The target is a putative acetyltransferase from Bacillota: MSIYIESVDSFNINEVKNLKIAKKQFHFIETITDCLNEAMKSSQWHPIAIYKGNIVVGFAIYGCFGENKETWIDRILIDEQHQRKGYGREAMKLLINLVLNKYDINTIYLSIVRNNDIARALYEELGFRYTSIDDLNGELIFKYNKH

The starting design is a 77-residue minibinder: MYTKEELEKMSDEELIEILAELAKKGVTSSKEFIEVAKEFLKRHGLKPPRRYRRDPVDPSRDGLGFVEWLLEALKKQ

Predicted complex (target, then binder):
Amino acid sequence: MSIYIESVDSFNINEVKNLKIAKKQFHFIETITDCLNEAMKSSQWHPIAIYKGNIVVGFAIYGCFGENKETWIDRILIDEQHQRKGYGREAMKLLINLVLNKYDINTIYLSIVRNNDIARALYEELGFRYTSIDDLNGELIFKYNKH
Amino acid sequence: MYTKEELEKMSDEELIEILAELAKKGVTSSKEFIEVAKEFLKRHGLKPPRRYRRDPVDPSRDGLGFVEWLLEALKKQ
Repeated sequence: MSIYIESVDSFNINEVKNLKIAKKQFHFIETITDCLNEAMKSSQWHPIAIYKGNIVVGFAIYGCFGENKETWIDRILIDEQHQRKGYGREAMKLLINLVLNKYDINTIYLSIVRNNDIARALYEELGFRYTSIDDLNGELIFKYNKH
Repeated sequence: MYTKEELEKMSDEELIEILAELAKKGVTSSKEFIEVAKEFLKRHGLKPPRRYRRDPVDPSRDGLGFVEWLLEALKKQ
């Protein structure tokens, strides 16, 4: 086992900001920075660094909202140079367990762009199922239920 | 669940009260929240908050923050 997750903090934030996604069509640092800035506006969003050994290889964010503790894993990003090594799958397993225990909940939500078949296959393998509800931006809402 | 006809007859205040109640409960993933939000957006010619480029968080997940966003957007009209 060599994948683990930690909160983004002053020690790892620069490594997180330097992550690069597969299709580097735009400033990836700006995208991560935008996520971090949005998290600063709400104490309910929690940015996460994903490590392989002592190297930050990815980023994720989760949030929990309202009296029912509606919990979202809103984004997982693996650095372009570290993709297709199963790191996203392992990080999602860790995140699922983390939020289920942290919030004492049974259900986790995420959304997927409609044409992202690779992400859909991964999340379905992990136990997420399409809710038949699309969000305001047309993304497919999936949910995980602890059994 | 409200029908589209019922939603179309509701005031802005009624729509916002429903959204705020659902957001406070934490049910922004529900069809009810989404359909009420769609009616408010449609009525005022608003688009949902865009996700930034590839990876920004979706502000509608924070339902009370989303309600605040709607009220701010209405003020700009």

The site on the target combines aromatic strand residues (Trp45, Phe65, Trp72, Tyr109), charged ones (Glu70, Asp74, Arg75) and loops around Glu67 and Leu136. Every structure and effect on binding here is computed, not measured. Each trial alters the parent, the best design so far. Replaced residues are always the binder's, and the partners they touch are the target's.

Q: Lys24 hydrogen-bonds to Glu67 through its backbone, Lys31 rests on Ile133, and Arg51 forms salt bridges with Asp74 and Glu139. What do Lys24Leu, Lys31Arg and Arg51Gln do?

A: They are predicted to diminish binding greatly, leaving no reliable placement. Losing positive charge beside acidic residues is a plausible cause, though it is not tested alone.

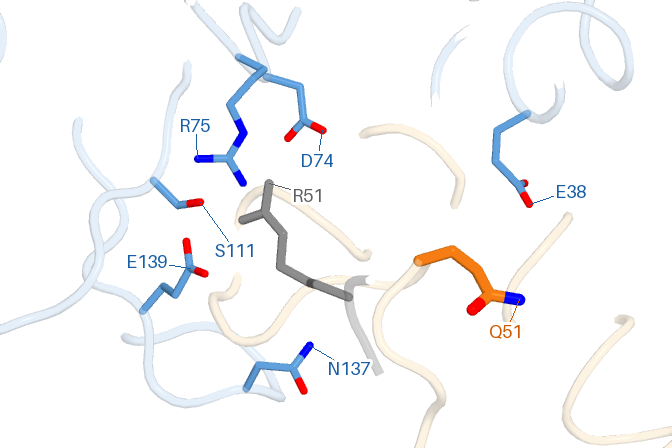
Arg51Gln overlaid on the parent's pose near Asp74 and Glu139, with the old side chain gray, the new one orange and target residues blue. Here and below, any dashes link polar atoms that lie close in one sampled model; some don't hold up in repeat predictions, and the text doesn't count them.

Q: Lys24 bonds to Glu67, Arg54 has no steady partner, and Asp62 lies against Phe65. How do Lys24Val, Arg54Glu and Asp62Glu fare?

A: They are predicted to be tolerated, and the parent stays. Val24 keeps the backbone bond, which needs no particular side chain, and Glu54 remains free. The longer Glu62 reaches Trp45, but binder Val57 loses that contact, perhaps cancelling any gain.

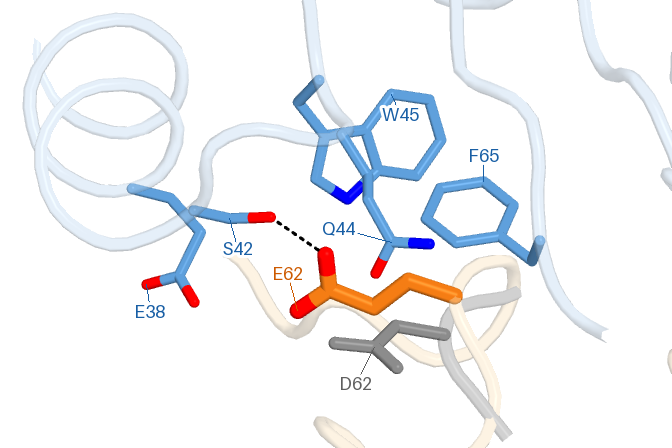
Asp62Glu beside Trp45 and Phe65.

Q: Ser29 bonds to Glu70 and Tyr109. Arg61 lies against Trp45, Phe65 and Trp72, bonding to Ser111 and Asp135. What follows from Ser29Gly, Arg54His at the free position, and Arg61Lys?

A: The variant comes out far behind in the prediction, with its position uncertain. Glycine removes a contacting side chain, and lysine lacks arginine's flat, hydrogen-bonding tip. Either could matter.

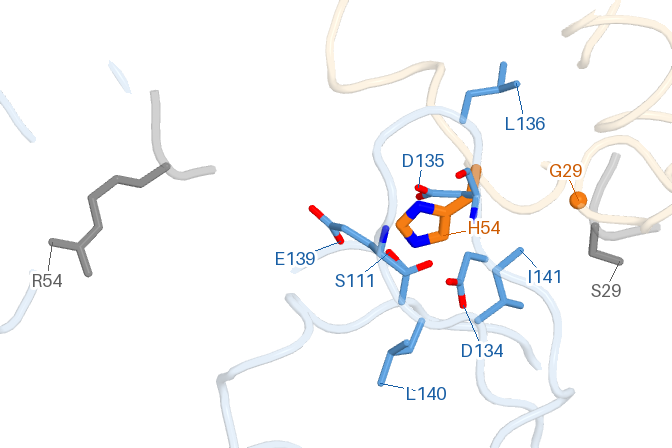
Arg54His and Ser29Gly overlaid on the parent's pose, with Ser111, Asp135 and Ile141.

Q: Lys25 bonds through its backbone to Glu67 and Asn68, Leu41 touches Leu136, and Asp58 sits near the like-charged Asp135. What about Lys25Gln, Leu41Phe and Asp58Gly?

A: Predicted binding hardly moves, so the parent is retained. Gln25 keeps the backbone bonds and Phe41 the hydrophobic contact. Gly58 removes a possible repulsion without evident net benefit.

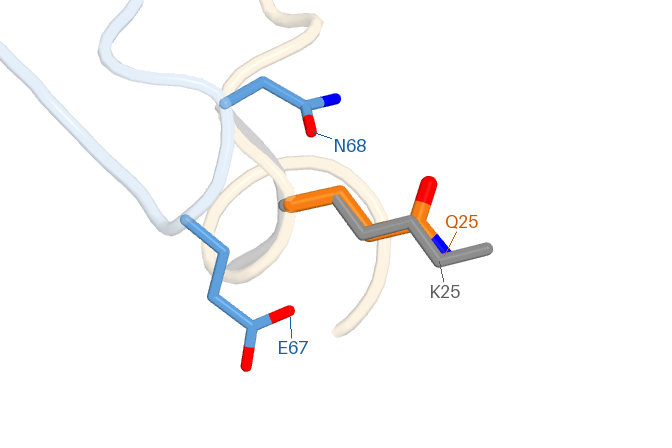
Lys25Gln beside Glu67 and Asn68.

Q: Val36 and Lys47 lack steady partners, while Pro56 grazes Cys35, Asp74 and Arg75. What is the effect of Val36Ala, Lys47Glu and Pro56Ala?

A: They are predicted to boost binding, and all pass into the new parent. Ala36 and Glu47 stay unengaged, but Ala56 meets Glu30 and bonds to Arg75 through its backbone. Binder Arg50 now pairs with Asp74, and binder Ile34 touches Asp135. Removing proline's ring may let the loop settle, although credit belongs to the set.

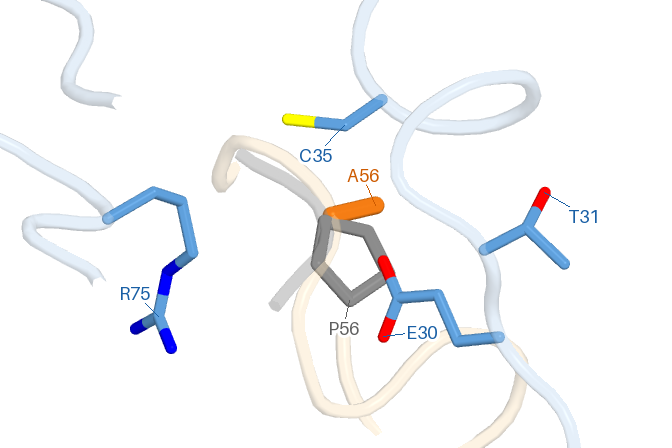
Pro56Ala near Glu30, Cys35 and Arg75.

Q: Lys25 holds its backbone bonds, Gly26 skims the stretch from Phe65 to Glu70, and Asp55 brushes Glu30, Cys35 and Arg75. How do Lys25Gln, Gly26Met and Asp55Phe compare?

A: They are predicted to be severely damaging, and no dependable pose emerges. Gln25 was tolerated earlier, so hydrophobic bulk at 26 or 55 is the likelier problem.

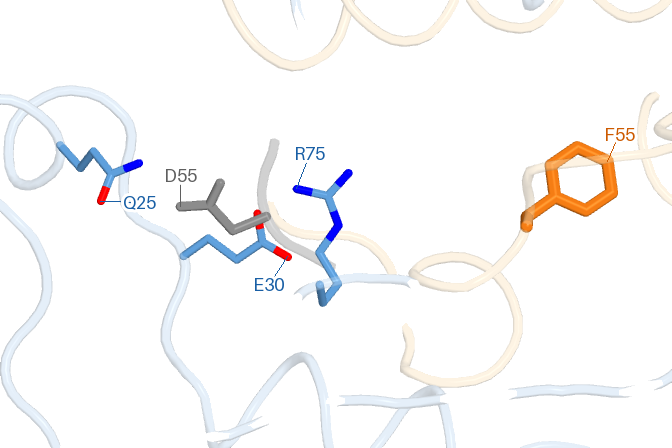
Asp55Phe overlaid on the parent's pose near Gln25, Glu30 and Arg75.

Q: Lys31 now only grazes Ile133, Ala56 bonds to Arg75, and Arg61 links the aromatic patch to Asp135. What happens with Lys31Ile, Ala56Gln and Arg61Leu?

A: Predicted binding drops sharply. Ile31 still grazes Ile133, Gln56 loses the Arg75 bond, and Leu61 merely brushes Trp45. Leucine cannot supply arginine's polar bonds, which probably contributes.

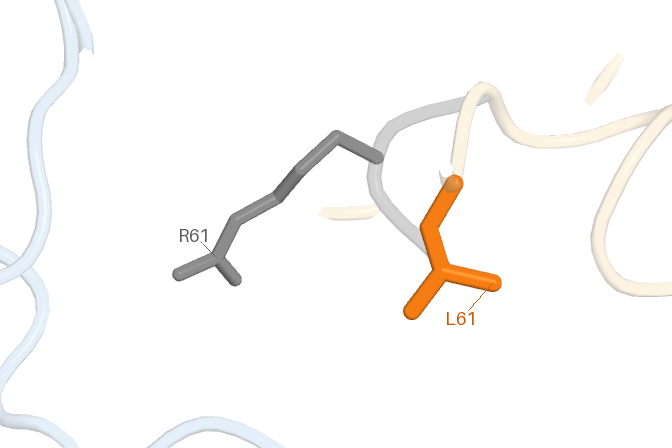
Arg61Leu with the old binder overlaid on the new pose, where no target residue is close enough to draw.

Q: Lys25 bonds to Glu67 and Asn68, Ala37 rests on Leu136, and Arg61 spans the aromatic rings. What do Lys25His, Ala37Arg and Arg61Ala bring?

A: The design falls far behind in the prediction and cannot be placed with assurance. Alanine likely leaves the rings uncovered, while Arg37 may crowd Leu136.

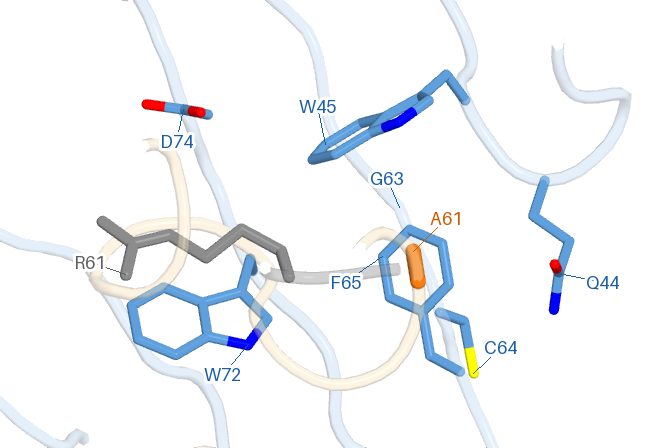
Arg61Ala overlaid on the parent's pose near Trp45, Phe65 and Trp72.

Q: Ala37 touches Leu136, Arg61 pairs with Asp135, and Asp62 meets Phe65. Where do Ala37Glu, Arg61Lys and Asp62Gln lead?

A: Together they are predicted to diminish binding heavily. The binder shifts: Glu37 still touches Leu136, but Lys61 and Gln62 have no steady partners. Positive charge at 61 seems insufficient to hold this loop here.

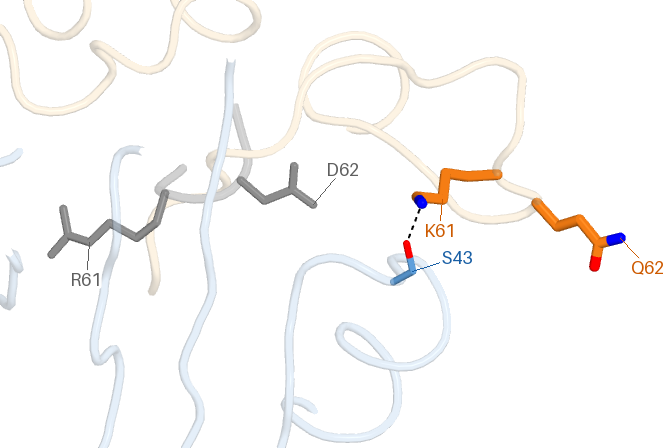
Arg61Lys and Asp62Gln near Ser43, with the old binder overlaid on the new pose.

Q: Ala36 has no steady contact, Arg53 brushes Glu30 and Asp34, and Asp55 lies lightly by Arg75. What results from Ala36Arg, Arg53Ile and Asp55Ile?

A: The prediction puts this variant far behind, without a trustworthy arrangement. Such light contacts explain little, though isoleucines may suit these charged surroundings poorly.

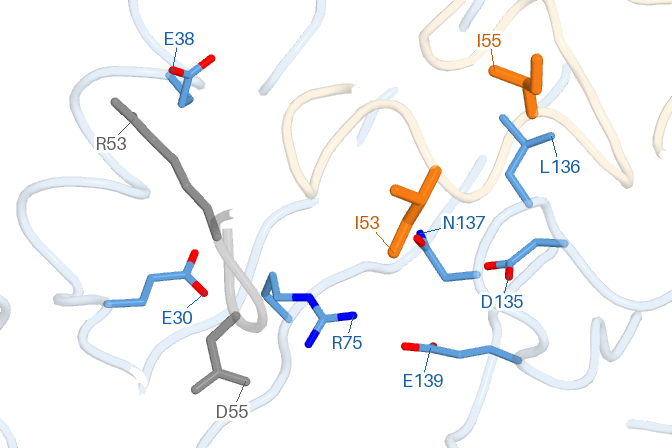
Arg53Ile and Asp55Ile overlaid on the parent's pose near Glu30, Glu38 and Arg75.

Q: Gly26 skims Phe65, Arg50 pairs with Asp74, and Arg61 bonds to Ser111 and Asp135. How do Gly26Ser, Arg50Lys and Arg61Lys perform?

A: They are predicted to be strongly damaging. Ser26 bonds to Phe65's backbone, and Lys61 keeps Trp45, Trp72 and Asp135. However, Lys61 loses Ser111 and Phe65, and Lys50 disengages. Binder Arg51 takes over Asp74, apparently without making up the loss.

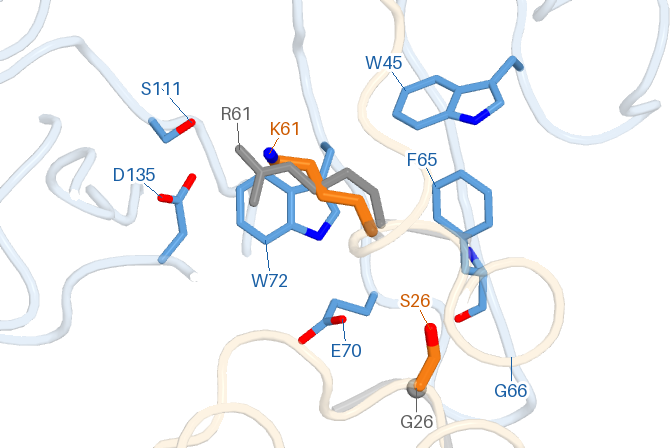
Arg61Lys and Gly26Ser among Trp45, Phe65, Trp72 and Asp135.

Q: Arg50 pairs with Asp74, Asp55 brushes Arg75, and Val57 nestles against Glu38, Trp45 and Ile61. What comes of Arg50His, Asp55Leu and Val57Leu?

A: Modelled binding is much weaker, and the docking is unresolved. Histidine is shorter than arginine and mostly neutral, and either leucine might fit badly. The causes cannot be separated.

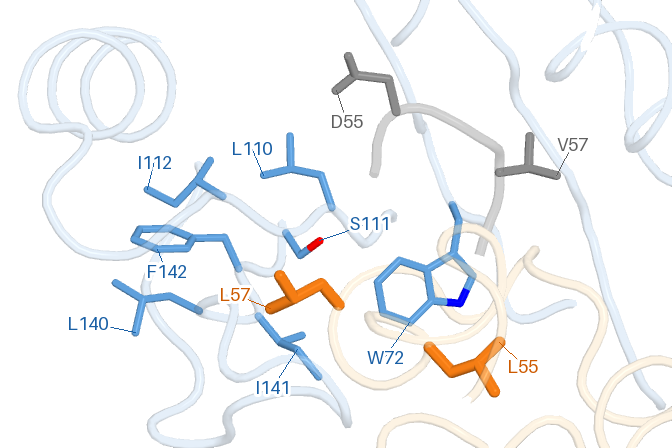
Val57Leu and Asp55Leu overlaid on the parent's pose, with Trp72, Ser111 and Ile141.

Q: Lys31 grazes Ile133, Arg50 pairs with Asp74, and Arg54 brushes Glu30 and Arg75. What about Lys31Ile, Arg50Val and Arg54Ile?

A: This set comes out far behind in the prediction, lacking any convincing pose. Stripping positive charges from a binder facing a largely acidic site may be responsible.

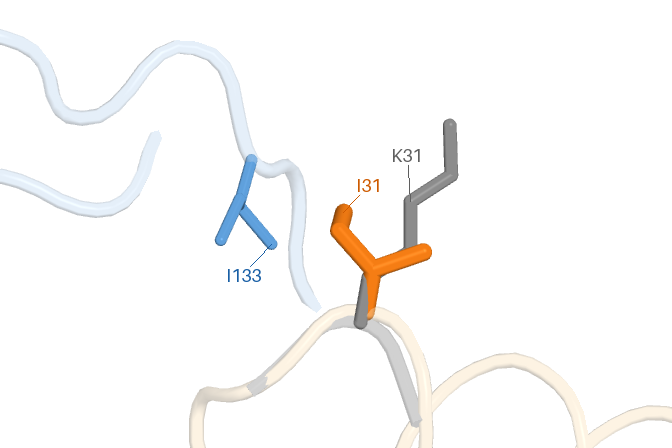
Lys31Ile overlaid on the parent's pose beside Ile133.

Q: Thr28 bonds to Glu70 through backbone and side chain, Ala56 bonds to Arg75, and Asp58 neighbors Asp135. What do Thr28Arg, Ala56Gln and Asp58Asn do?

A: A large loss of binding is predicted. The binder moves, and Arg28 reaches Trp72 but holds Glu70 only through its backbone. Asn58 just grazes Glu38, and Gln56 again loses Arg75, suggesting that a small residue fits better at 56.

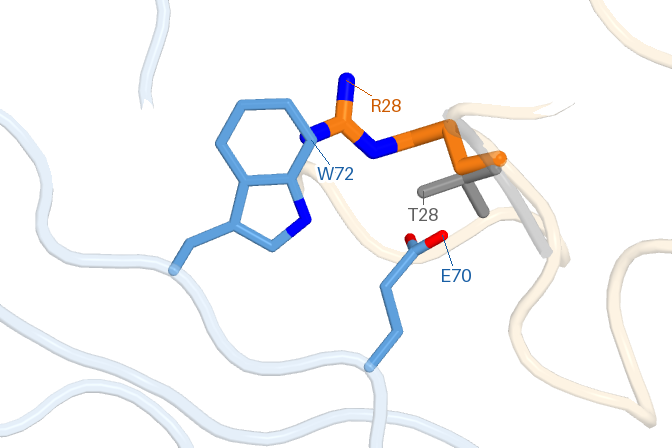
Thr28Arg beside Glu70 and Trp72.

Q: Ser29 bonds to Glu70 and touches Trp72 and Tyr109, while Arg54 and Asp55 brush Glu30 and Arg75. How do Ser29Val, Arg54His and Asp55Thr fare?

A: They are predicted to be advantageous, and this variant becomes the parent. Val29 gives up the side-chain bond to Glu70, keeps the backbone bond and aromatic contacts, and adds Ile141. His54 and Thr55 make only glancing contacts. Binder Ile34 moves onto Leu136, and binder Arg50 releases Asp74. Better filling of the hydrophobic patch by valine is a plausible, unisolated reason.

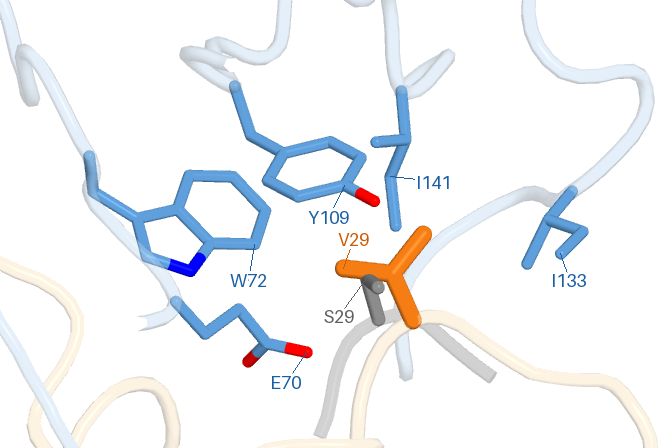
Ser29Val among Glu70, Trp72, Tyr109 and Ile141.

Q: Lys25 bonds to Asn68, Arg53 now pairs with Glu38, and Arg61 engages Trp45, Trp72, Ser111 and Asp135. What follows from Lys25Ala, Arg53Met and Arg61Lys?

A: They come out behind in the prediction, so the parent stands. Ala25 keeps its backbone bonds, but the pose shifts, Met53 only grazes Phe28, and Lys61 has no steady partner. The lost salt bridges probably contribute.

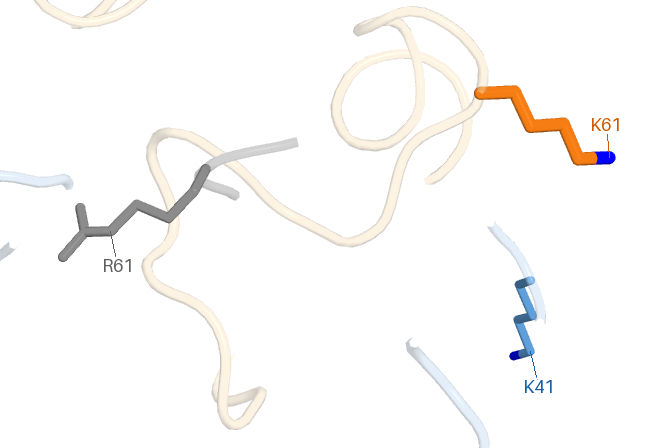
Arg61Lys near target Lys41, with the old binder overlaid on the new pose.

The best design carries Ser29Val, Val36Ala, Lys47Glu, Arg54His, Asp55Thr and Pro56Ala, and comes out far ahead of the start in the prediction, with a confidently modelled interface: MYTKEELEKMSDEELIEILAELAKKGVTVSKEFIEAAKEFLKRHGLEPPRRYRHTAVDPSRDGLGFVEWLLEALKKQ

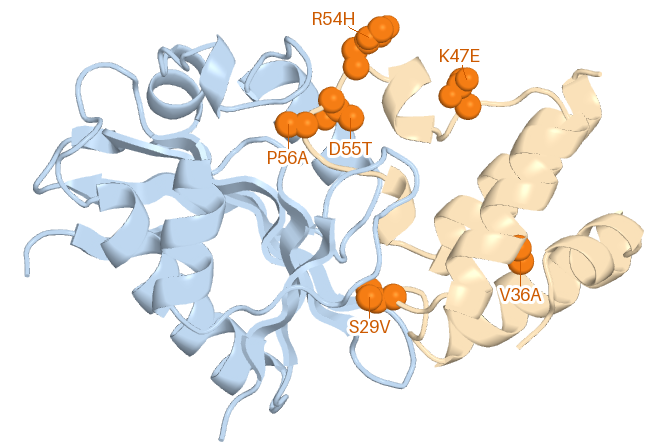
The final complex, with the target pale blue, the binder pale orange and side chains that differ from the start as orange spheres.

For this target, the predictions favor arginine at binder position 61, lying against Trp45 and Trp72 while bonding to Ser111 and Asp135. Every variant replacing it falls behind, even with lysine, though always alongside other replacements. They also favor valine at 29 against Trp72, Tyr109 and Ile141, threonine at 28 for Glu70, and alanine at 56 beside Arg75.

Binder Ile34, Ala37, Leu41, Pro48 and Phe66 form a hydrophobic surround for target Leu136, and binder Val57 rests on Trp45 and Ile61. Arginines at 50 and 53 suit the acidic surface, ending up with Glu139 and Glu38. Positions 24 and 25 bond through their backbones and allow some variety.

The predictions argue against large hydrophobic residues at 55, glutamine at 56, enlarging binder Gly26, and removing the arginines that face the target's acidic side chains. Each of these lessons is inferred from replacements made in groups.